Design review of a nanobody against a STAS/SEC14 domain protein

The nanobody covered a helix near the target's C-terminus, the strand and loop leading into it, and parts of a second helix and nearby loops. This surface, which mixes hydrophobic and charged side chains, belongs to a STAS/SEC14 domain-containing protein from Pseudomonadota.

Target sequence: MGHTVFLSDCGRFVGCRVHEDVTIERARRFTEDTVAFGKARRITLFLYDVRGARNIETVFHNYRFANEDMARLNVNRAGSVAVVTDPDDHSHDFVETAVRNAGYDVRMFGDYDSAVCWLLTRQRPALGAQQ

Starting nanobody: QVQLQESGGGLVQAGGSLRLSCAKSGRTGSIEAVGWFRQAPGKEREFVAAIRVGDDYTNYADSVKGRFTILRDKGMNTAYLQMNSLEPEDTAVYYCAALLERIRGEPDFLFWGQGTQVTVSS

In silico complex, binder last:
């Protein structure tokens, strides 16, 4: 299986563990599945665990993913995304920068618990509930 | 390098209370958040609570919500975990962790304390 989508134990974020090296086609698929899972549960916090998976896609395709595919896949711009990488894996650096520059709240972490800590401090309870 | 030191762990009977402290020292960048995690024997480490430094926004694992409170002493660089209505299932090593503000585009990490044992007996 190329990726696994899961609900976090605390129920407040959706996770996606990516099992294969990342191409644009694979990124479209796991993003679509993860966004759909979160939308069904009204969750706007996401964690993508890409440890053991390198981004093998071109800079051009990663740029287009950030600036075209994310909008087409209805990634929520008001949500937040944590990316968990191996500490010495720099292959995801460009796409993270491009996604952030496209206006999405994204941050990269070297371990799972660091990402969880950040995600759970990103969203105030009142933003979506108390308008 | 930031250094975190937990204190306040120990043995307590079910229904009791403990307050854990996390003192920060050493050279640091700005701290964005402080968290508490725990690890019971044979289980993976799990999130317990976190507090955002800027506005003290807090989050809790569902298993501790209503029983545990994370607090911060702005003047002392110290975070606390007040644990009430303790249950045997709360038995674990509790770790304090600090998240620094992102500086360079490198992957971020929590900075961890050494852990303090909490044991809740029947």
């Amino acid at each position: 299986m190329g990726h696994t989508v899961f609900l976090s134990d605390c129920g407040r974020f959706v996770g996606c563990r990516v099992h294969e090296d990342v191409t644009i086609e694979r990124a479209r698929r796991f993003t679509e599945d993860t966004v759909a899972f979160g939308k069904a549960r009204r969750i706007t916090l996401f964690l993508y665990d890409v440890r053991g998976a390198r981004n093998i896609e071109t800079v051009f395709h990663n740029y287009r993913f950030a600036n075209e595919d994310m909008a087409r896949l209805n990634v929520n711009r008001a949500g937040s995304v944590a990316v968990v990488t191996d500490p010495d894996d720099h292959s995801h650096d460009f796409v993270e920068t491009a996604v952030r520059n496209a206006g999405y709240d994204v941050r990269m972490f070297g371990d799972y618990d660091s990402a969880v800590c950040w995600l759970l401090t990103r969203q105030r309870p009142a933003l979506g509930a108390q308008q | 390098q930031v250094q975190l030191q937990e204190s306040g762990g120990g043995l307590v009977q079910a229904g009791g209370s403990l307050r854990l402290s996390c003192a920060k020292s050493g050279r640091t960048g700005s701290i964005e958040a402080v968290g508490w995690f725990r690890q019971a024997p044979g289980k993976e480490r799990e999130f317990v609570a976190a507090i955002r430094v800027g506005d003290d926004y807090t989050n809790y694992a569902d298993s501790v919500k209503g029983r545990f409170t994370i607090l911060r002493d702005k003047g002392m660089n110290t975070a606390y975990l007040q644990m009430n209505s303790l249950e045997p299932e709360d038995t674990a090593v509790y770790y304090c962790a600090a998240l620094l503000e992102r500086i360079r585009g490198e992957p971020d990490f929590l900075f961890w304390g050494q852990g303090t044992q909490v044991t809740v007996s029947s």

All structures and binding effects described here were computed, and none was measured. Residues are numbered sequentially along each chain, not by an antibody scheme. Each round made one swap in the best design so far, and swaps always refer to binder residues.

Round 1. Ala33Tyr made for a far worse predicted binder than the starting design. In CDR1, the small alanine had rested against target Thr121 at the end of the C-terminal helix. With tyrosine, the complex could not be modelled reliably, perhaps because the ring had no room against the helix. Alanine stayed.

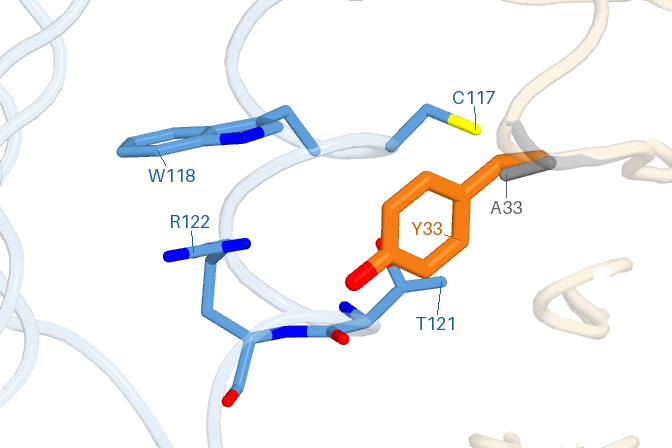
Ala33Tyr laid onto the earlier design's pose, with the old side chain in gray, the new one in orange, and target Cys117, Trp118, Thr121 and Arg122 in blue. Dashes in these pictures mark polar contacts in a single prediction; the description keeps to bonds found in a majority of the models.

Round 2. Modelling suggested that Leu110Tyr severely hindered recognition of the target. This CDR3 leucine had lain against target Asp113, Ser114 and Cys117, with its backbone hydrogen-bonded to the serine. The variant had no dependable placement, and the longer, rigid side chain may have spoiled that close fit. Leucine was kept.

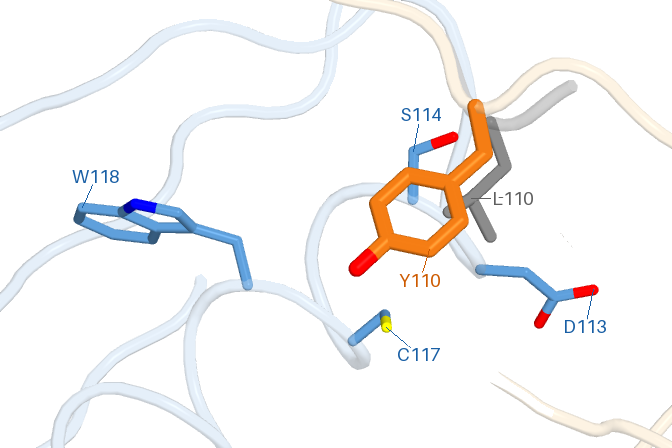
Leu110Tyr beside target Asp113, Ser114, Cys117 and Trp118.

Round 3. The binder with Phe109Thr was expected to bind far less avidly than the best design so far. The CDR3 phenylalanine had covered target loop residues Pro87 and Gly110, and no convincing complex emerged without it. Proline and glycine offer good surfaces for a flat ring, which a short, polar threonine probably could not replace. The swap was dropped.

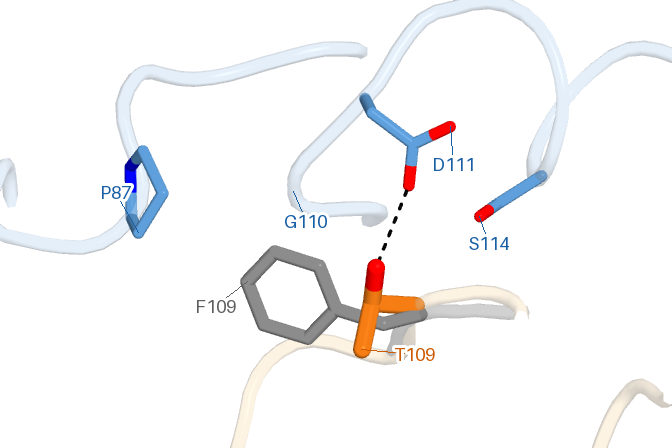
Phe109Thr with target Pro87, Gly110, Asp111 and Ser114.

Round 4. Tyr57Phe gave a stronger predicted hit than the best design so far. Removing the hydroxyl in CDR2 cost a hydrogen bond to the backbone of target Gln123, but the ring still lay along target Thr121, Gln123, Arg124 and Pro125. Binder Phe47, Ala61 and Asp62 also gained contacts with target Cys10. The ring's packing seemed to matter more than the hydrogen bond, and Phe57 was carried forward.

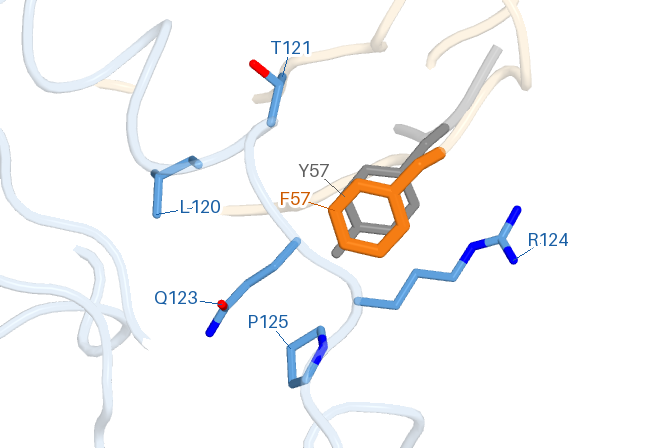
Tyr57Phe alongside target Leu120, Thr121, Gln123, Arg124 and Pro125.

Round 5. Against the target, Leu99Trp made for a much poorer binder in the predictions. The CDR3 leucine had leaned on target Trp118, whereas the variant could not be placed with confidence. Tryptophan is also hydrophobic, so its bulk was the likelier problem. Leucine remained.

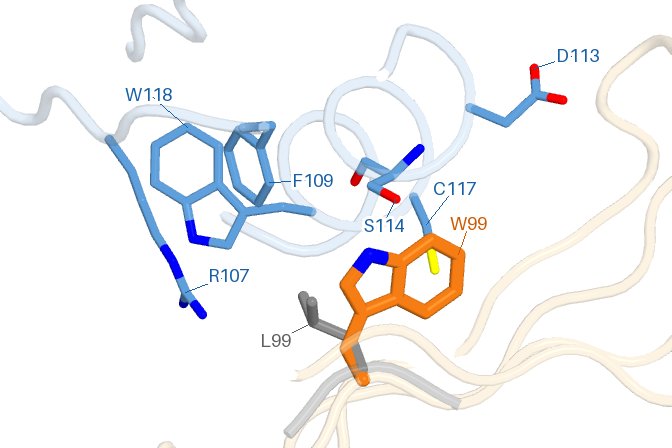
Leu99Trp laid onto the earlier design's pose, near target Arg107, Phe109, Cys117 and Trp118.

Round 6. The model indicated that Arg102Ser greatly impaired recognition. This CDR3 arginine had formed a salt bridge with target Glu96 and touched target Arg107, despite the positive charge of that residue and of target Arg100. Serine gave no trustworthy complex, suggesting that the bridge and packing had outweighed the repulsion. Arginine was retained.

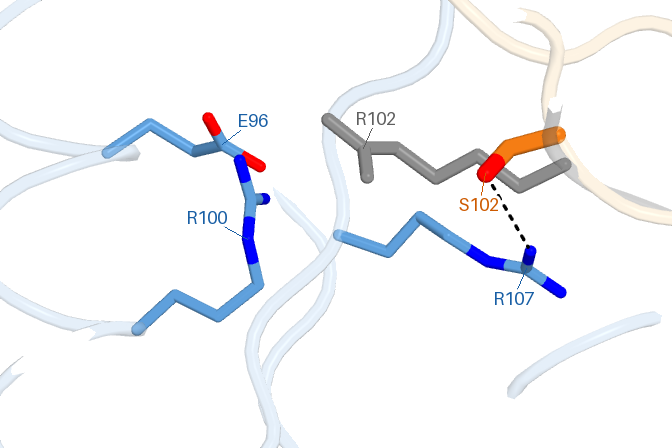
Arg102Ser with target Glu96, Arg100 and Arg107.

Round 7. With Phe109Leu, the binder was predicted to bind much less avidly than the best design so far. The ring over target Pro87 and Gly110 gave way to a branched aliphatic group, and the binding mode became uncertain. Hydrophobicity alone was apparently not enough at this CDR3 position, and the swap was discarded.

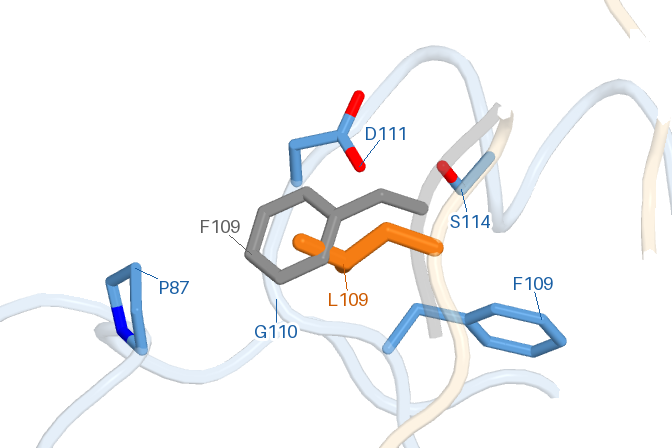
Phe109Leu near target Pro87, Phe109, Gly110, Asp111 and Ser114.

Round 8. The binder with Phe109Tyr was a stronger computed hit than the best design so far. Tyrosine stayed against target Gly110 but no longer against Pro87. Binder Phe47 also lost its contact with target Cys10, and binder Phe57 its contact with target Arg124, while a possible repulsion between binder Arg52 and that arginine disappeared. These shifts did not clearly explain the gain, although the swaps at this position together pointed to a need for an aromatic ring. Tyr109 was carried forward.

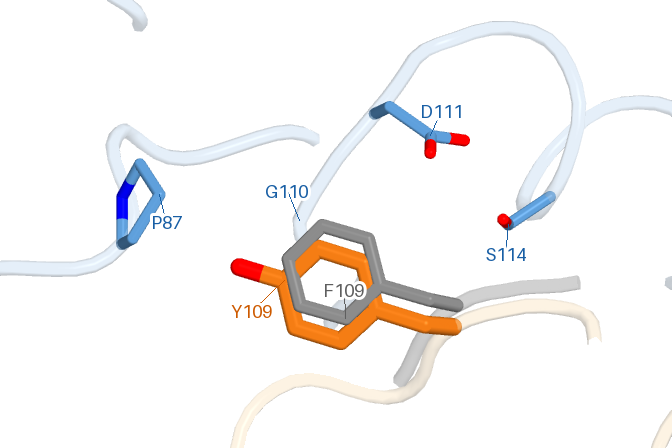
Phe109Tyr beside target Pro87, Gly110, Asp111 and Ser114.

Round 9. Asp108Gly made for a better predicted binder. This CDR3 position gave up a salt bridge to target Arg107 and contact with target Phe109, but kept its backbone hydrogen bonds to target Met108 and Gly110. Binder Leu99 now reached target Phe109, and binder Glu32 gained a hydrogen bond to target Trp118 and a salt bridge to target Arg122, although binder Pro107 lost touch with target Met108. Glycine may have let the loop settle more comfortably along the strand. Gly108 was adopted.

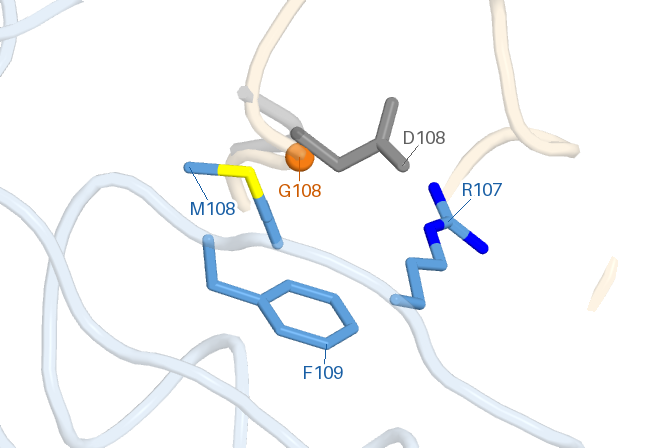
Asp108Gly next to target Arg107, Met108 and Phe109.

Round 10. Modelling suggested that Phe57Gln strongly hindered recognition. The CDR2 glutamine hydrogen-bonded to the backbone of target Gln123 and touched target Pro125, but the ring's packing against target Thr121 and Gln123 was gone. Binder Ala33, Phe47 and Asn59 also lost interactions with target Thr121, Val116 and Arg12, respectively. Again the ring appeared more valuable than the hydrogen bond, and Phe57 stayed.

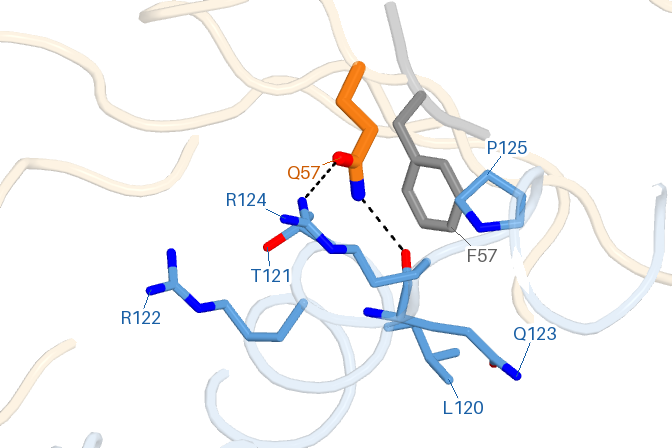
Phe57Gln along the target stretch from Leu120 to Pro125.

Round 11. The binder carrying Asn59Asp was expected to bind far less avidly than the best design so far. In CDR2, asparagine had hydrogen-bonded to target Arg12 and to the backbone of target Leu120, while resting against that leucine. Aspartate made a salt bridge with target Arg12 and a hydrogen bond to target Gln123, but let go of the leucine. Its side chain cannot donate a hydrogen bond to a backbone carbonyl, which may explain the loss. Asparagine was kept.

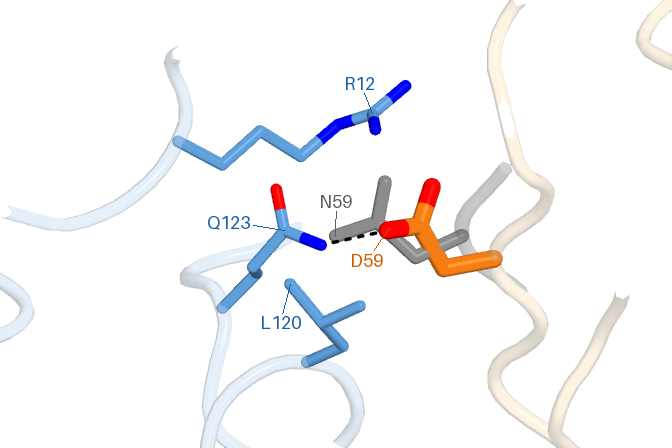
Asn59Asp with target Arg12, Leu120 and Gln123.

Round 12. Leu100Asp gave a much weaker predicted hit than the best design so far. This CDR3 residue met the target only through a backbone hydrogen bond to Arg107, which survived. Elsewhere, binder Glu32 lost its links to target Trp118 and Arg122, and binder Phe57 came away from target Thr121. The local contacts did not explain the result, though the added charge may have disturbed the loop. The swap was rejected.

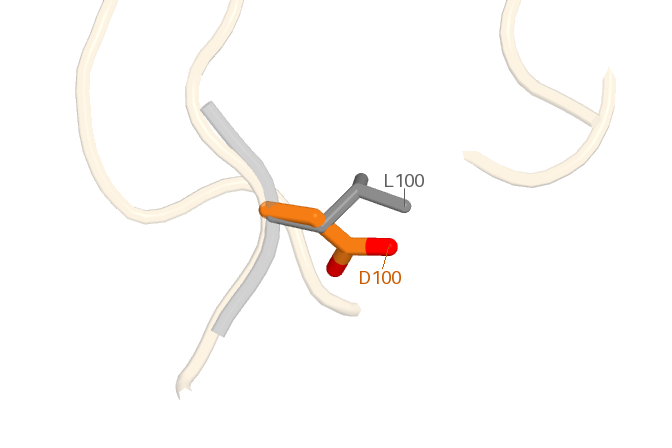
Leu100Asp, with no target residue near enough to be drawn.

Round 13. Leu99Glu made for a far worse binder in the model. The CDR3 leucine had by now been nestled against both Phe109 and Trp118 of the target, and glutamate yielded no reliable complex. Burying a charge against those rings was probably costly. Together with round 5, this suggested a site for a medium-sized hydrophobic side chain, and leucine stayed.

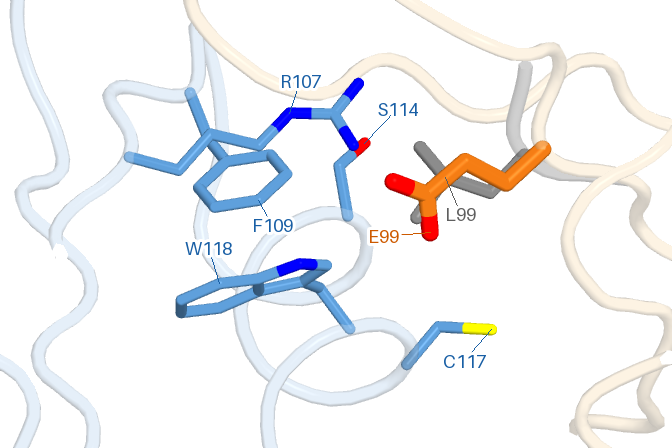
Leu99Glu laid onto the earlier design's pose, near target Arg107, Phe109, Ser114, Cys117 and Trp118.

Round 14. The model suggested that Leu100Pro enhanced recognition of the target. The backbone hydrogen bond to target Arg107 persisted, and no new contact accounted for the gain. Proline restricts the backbone without adding charge, so it may have held CDR3 in a shape suited to binding. Pro100 was carried forward.

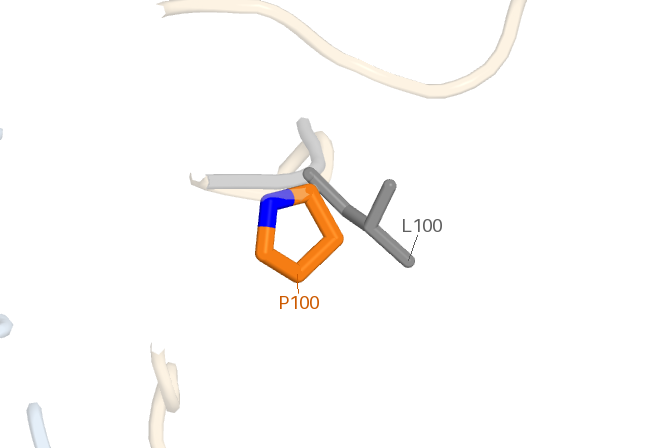
Leu100Pro, with no target residue close enough to appear.

Round 15. With Glu32Met, the binder was predicted to bind far less avidly than the best design so far. In that design, the CDR1 glutamate's remaining contact was a salt bridge with target Arg107. Methionine only grazed target Arg107, Trp118 and Arg122, and the backbone hydrogen bond from binder Pro100 to target Arg107 was lost too. The negative charge probably helped hold that arginine in place. Glutamate was retained.

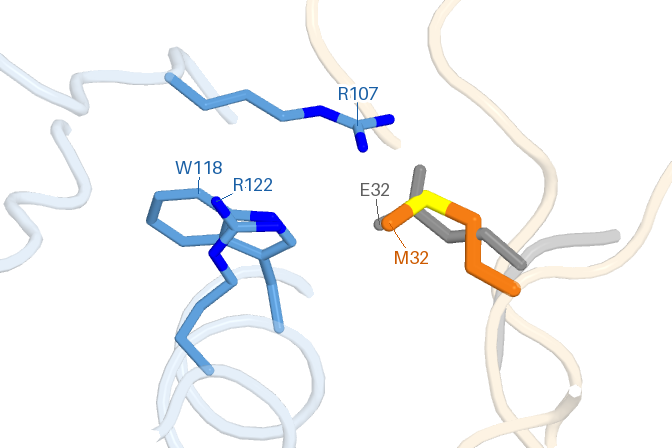
Glu32Met beside target Arg107, Trp118 and Arg122.

Round 16. Pro107Gly gave a weaker computed hit than the best design so far. The CDR3 proline had sat against target Phe109, while glycine merely brushed that residue and target Met108. The framework regained contacts with target Cys10, but binder Tyr60 and Pro100 lost their backbone hydrogen bonds to target Arg12 and Arg107, respectively, and binder Arg102 came off target Arg100. Reduced packing and a looser loop were plausible causes. Proline stayed.

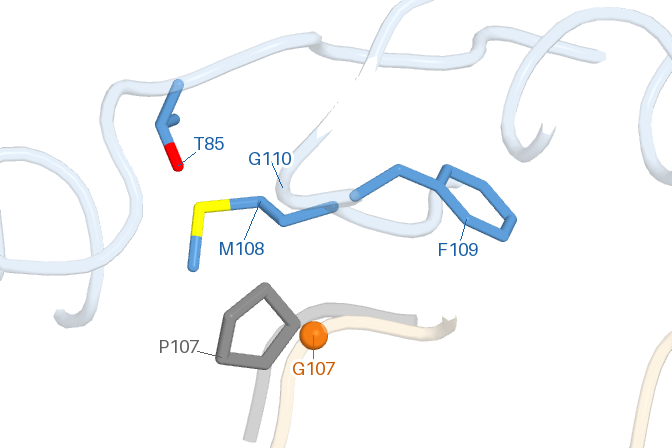
Pro107Gly near target Thr85, Met108, Phe109 and Gly110.

Round 17. Arg52His left predicted binding about unchanged. The CDR2 histidine still rested on target Thr121 but lacked the arginine's hydrogen bond to that residue's backbone, suggesting that the bond contributed little. The swap was not carried forward.

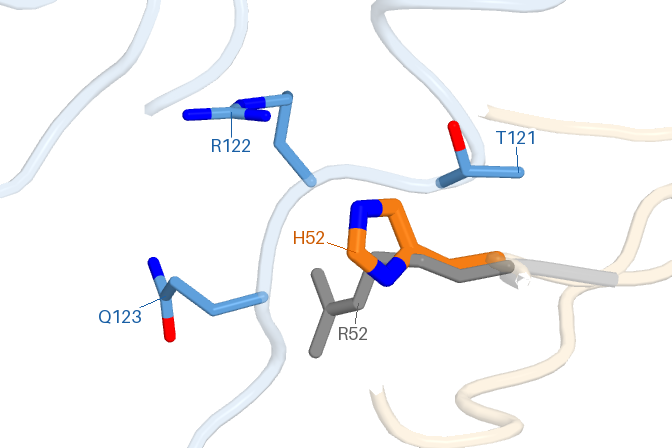
Arg52His with target Thr121, Arg122 and Gln123.

The best design overall came from round 14 and carried Tyr57Phe + Leu100Pro + Asp108Gly + Phe109Tyr. It was predicted to be a far better binder than the starting nanobody, and its interface was modelled with confidence.

Final nanobody: QVQLQESGGGLVQAGGSLRLSCAKSGRTGSIEAVGWFRQAPGKEREFVAAIRVGDDFTNYADSVKGRFTILRDKGMNTAYLQMNSLEPEDTAVYYCAALPERIRGEPGYLFWGQGTQVTVSS

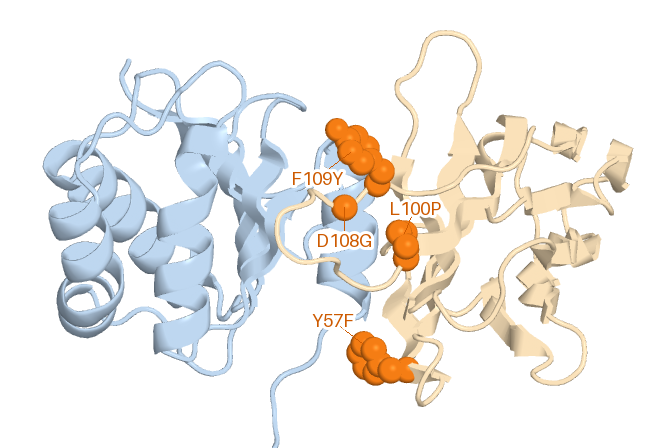
The whole final complex, with the target in pale blue, the binder in pale orange and the side chains that differ from the start as orange spheres.

Along the target's C-terminal helix, the predictions favored nonpolar side chains of modest size: binder Ala33 against target Thr121, binder Leu99 against target Trp118, and binder Leu110 against target Asp113, Ser114 and Cys117. Over the target's loops they favored aromatic rings, with phenylalanine at binder position 57 and tyrosine at 109. Beside the strand, the shape of CDR3 seemed to matter most, with prolines preferred at binder positions 100 and 107 and a glycine at 108 pairing with the target backbone.

The predictions also favored keeping specific polar partners: binder Glu32 for target Arg107, binder Arg102 for target Glu96, and the neutral amide of binder Asn59 for target Arg12 and Leu120. Binder position 52 accepted either arginine or histidine. Framework contacts, including salt bridges from binder Arg45 to target Asp113 and from binder Asp62 to target Arg12, were never tested by a swap. On this computed evidence, the binder changes to avoid were bulky rings at 33, 99 or 110, acidic side chains at 59, 99 or 100, loss of the charge at 32 or 102, glycine at 107, and loss of the aromatic ring at 57 or 109.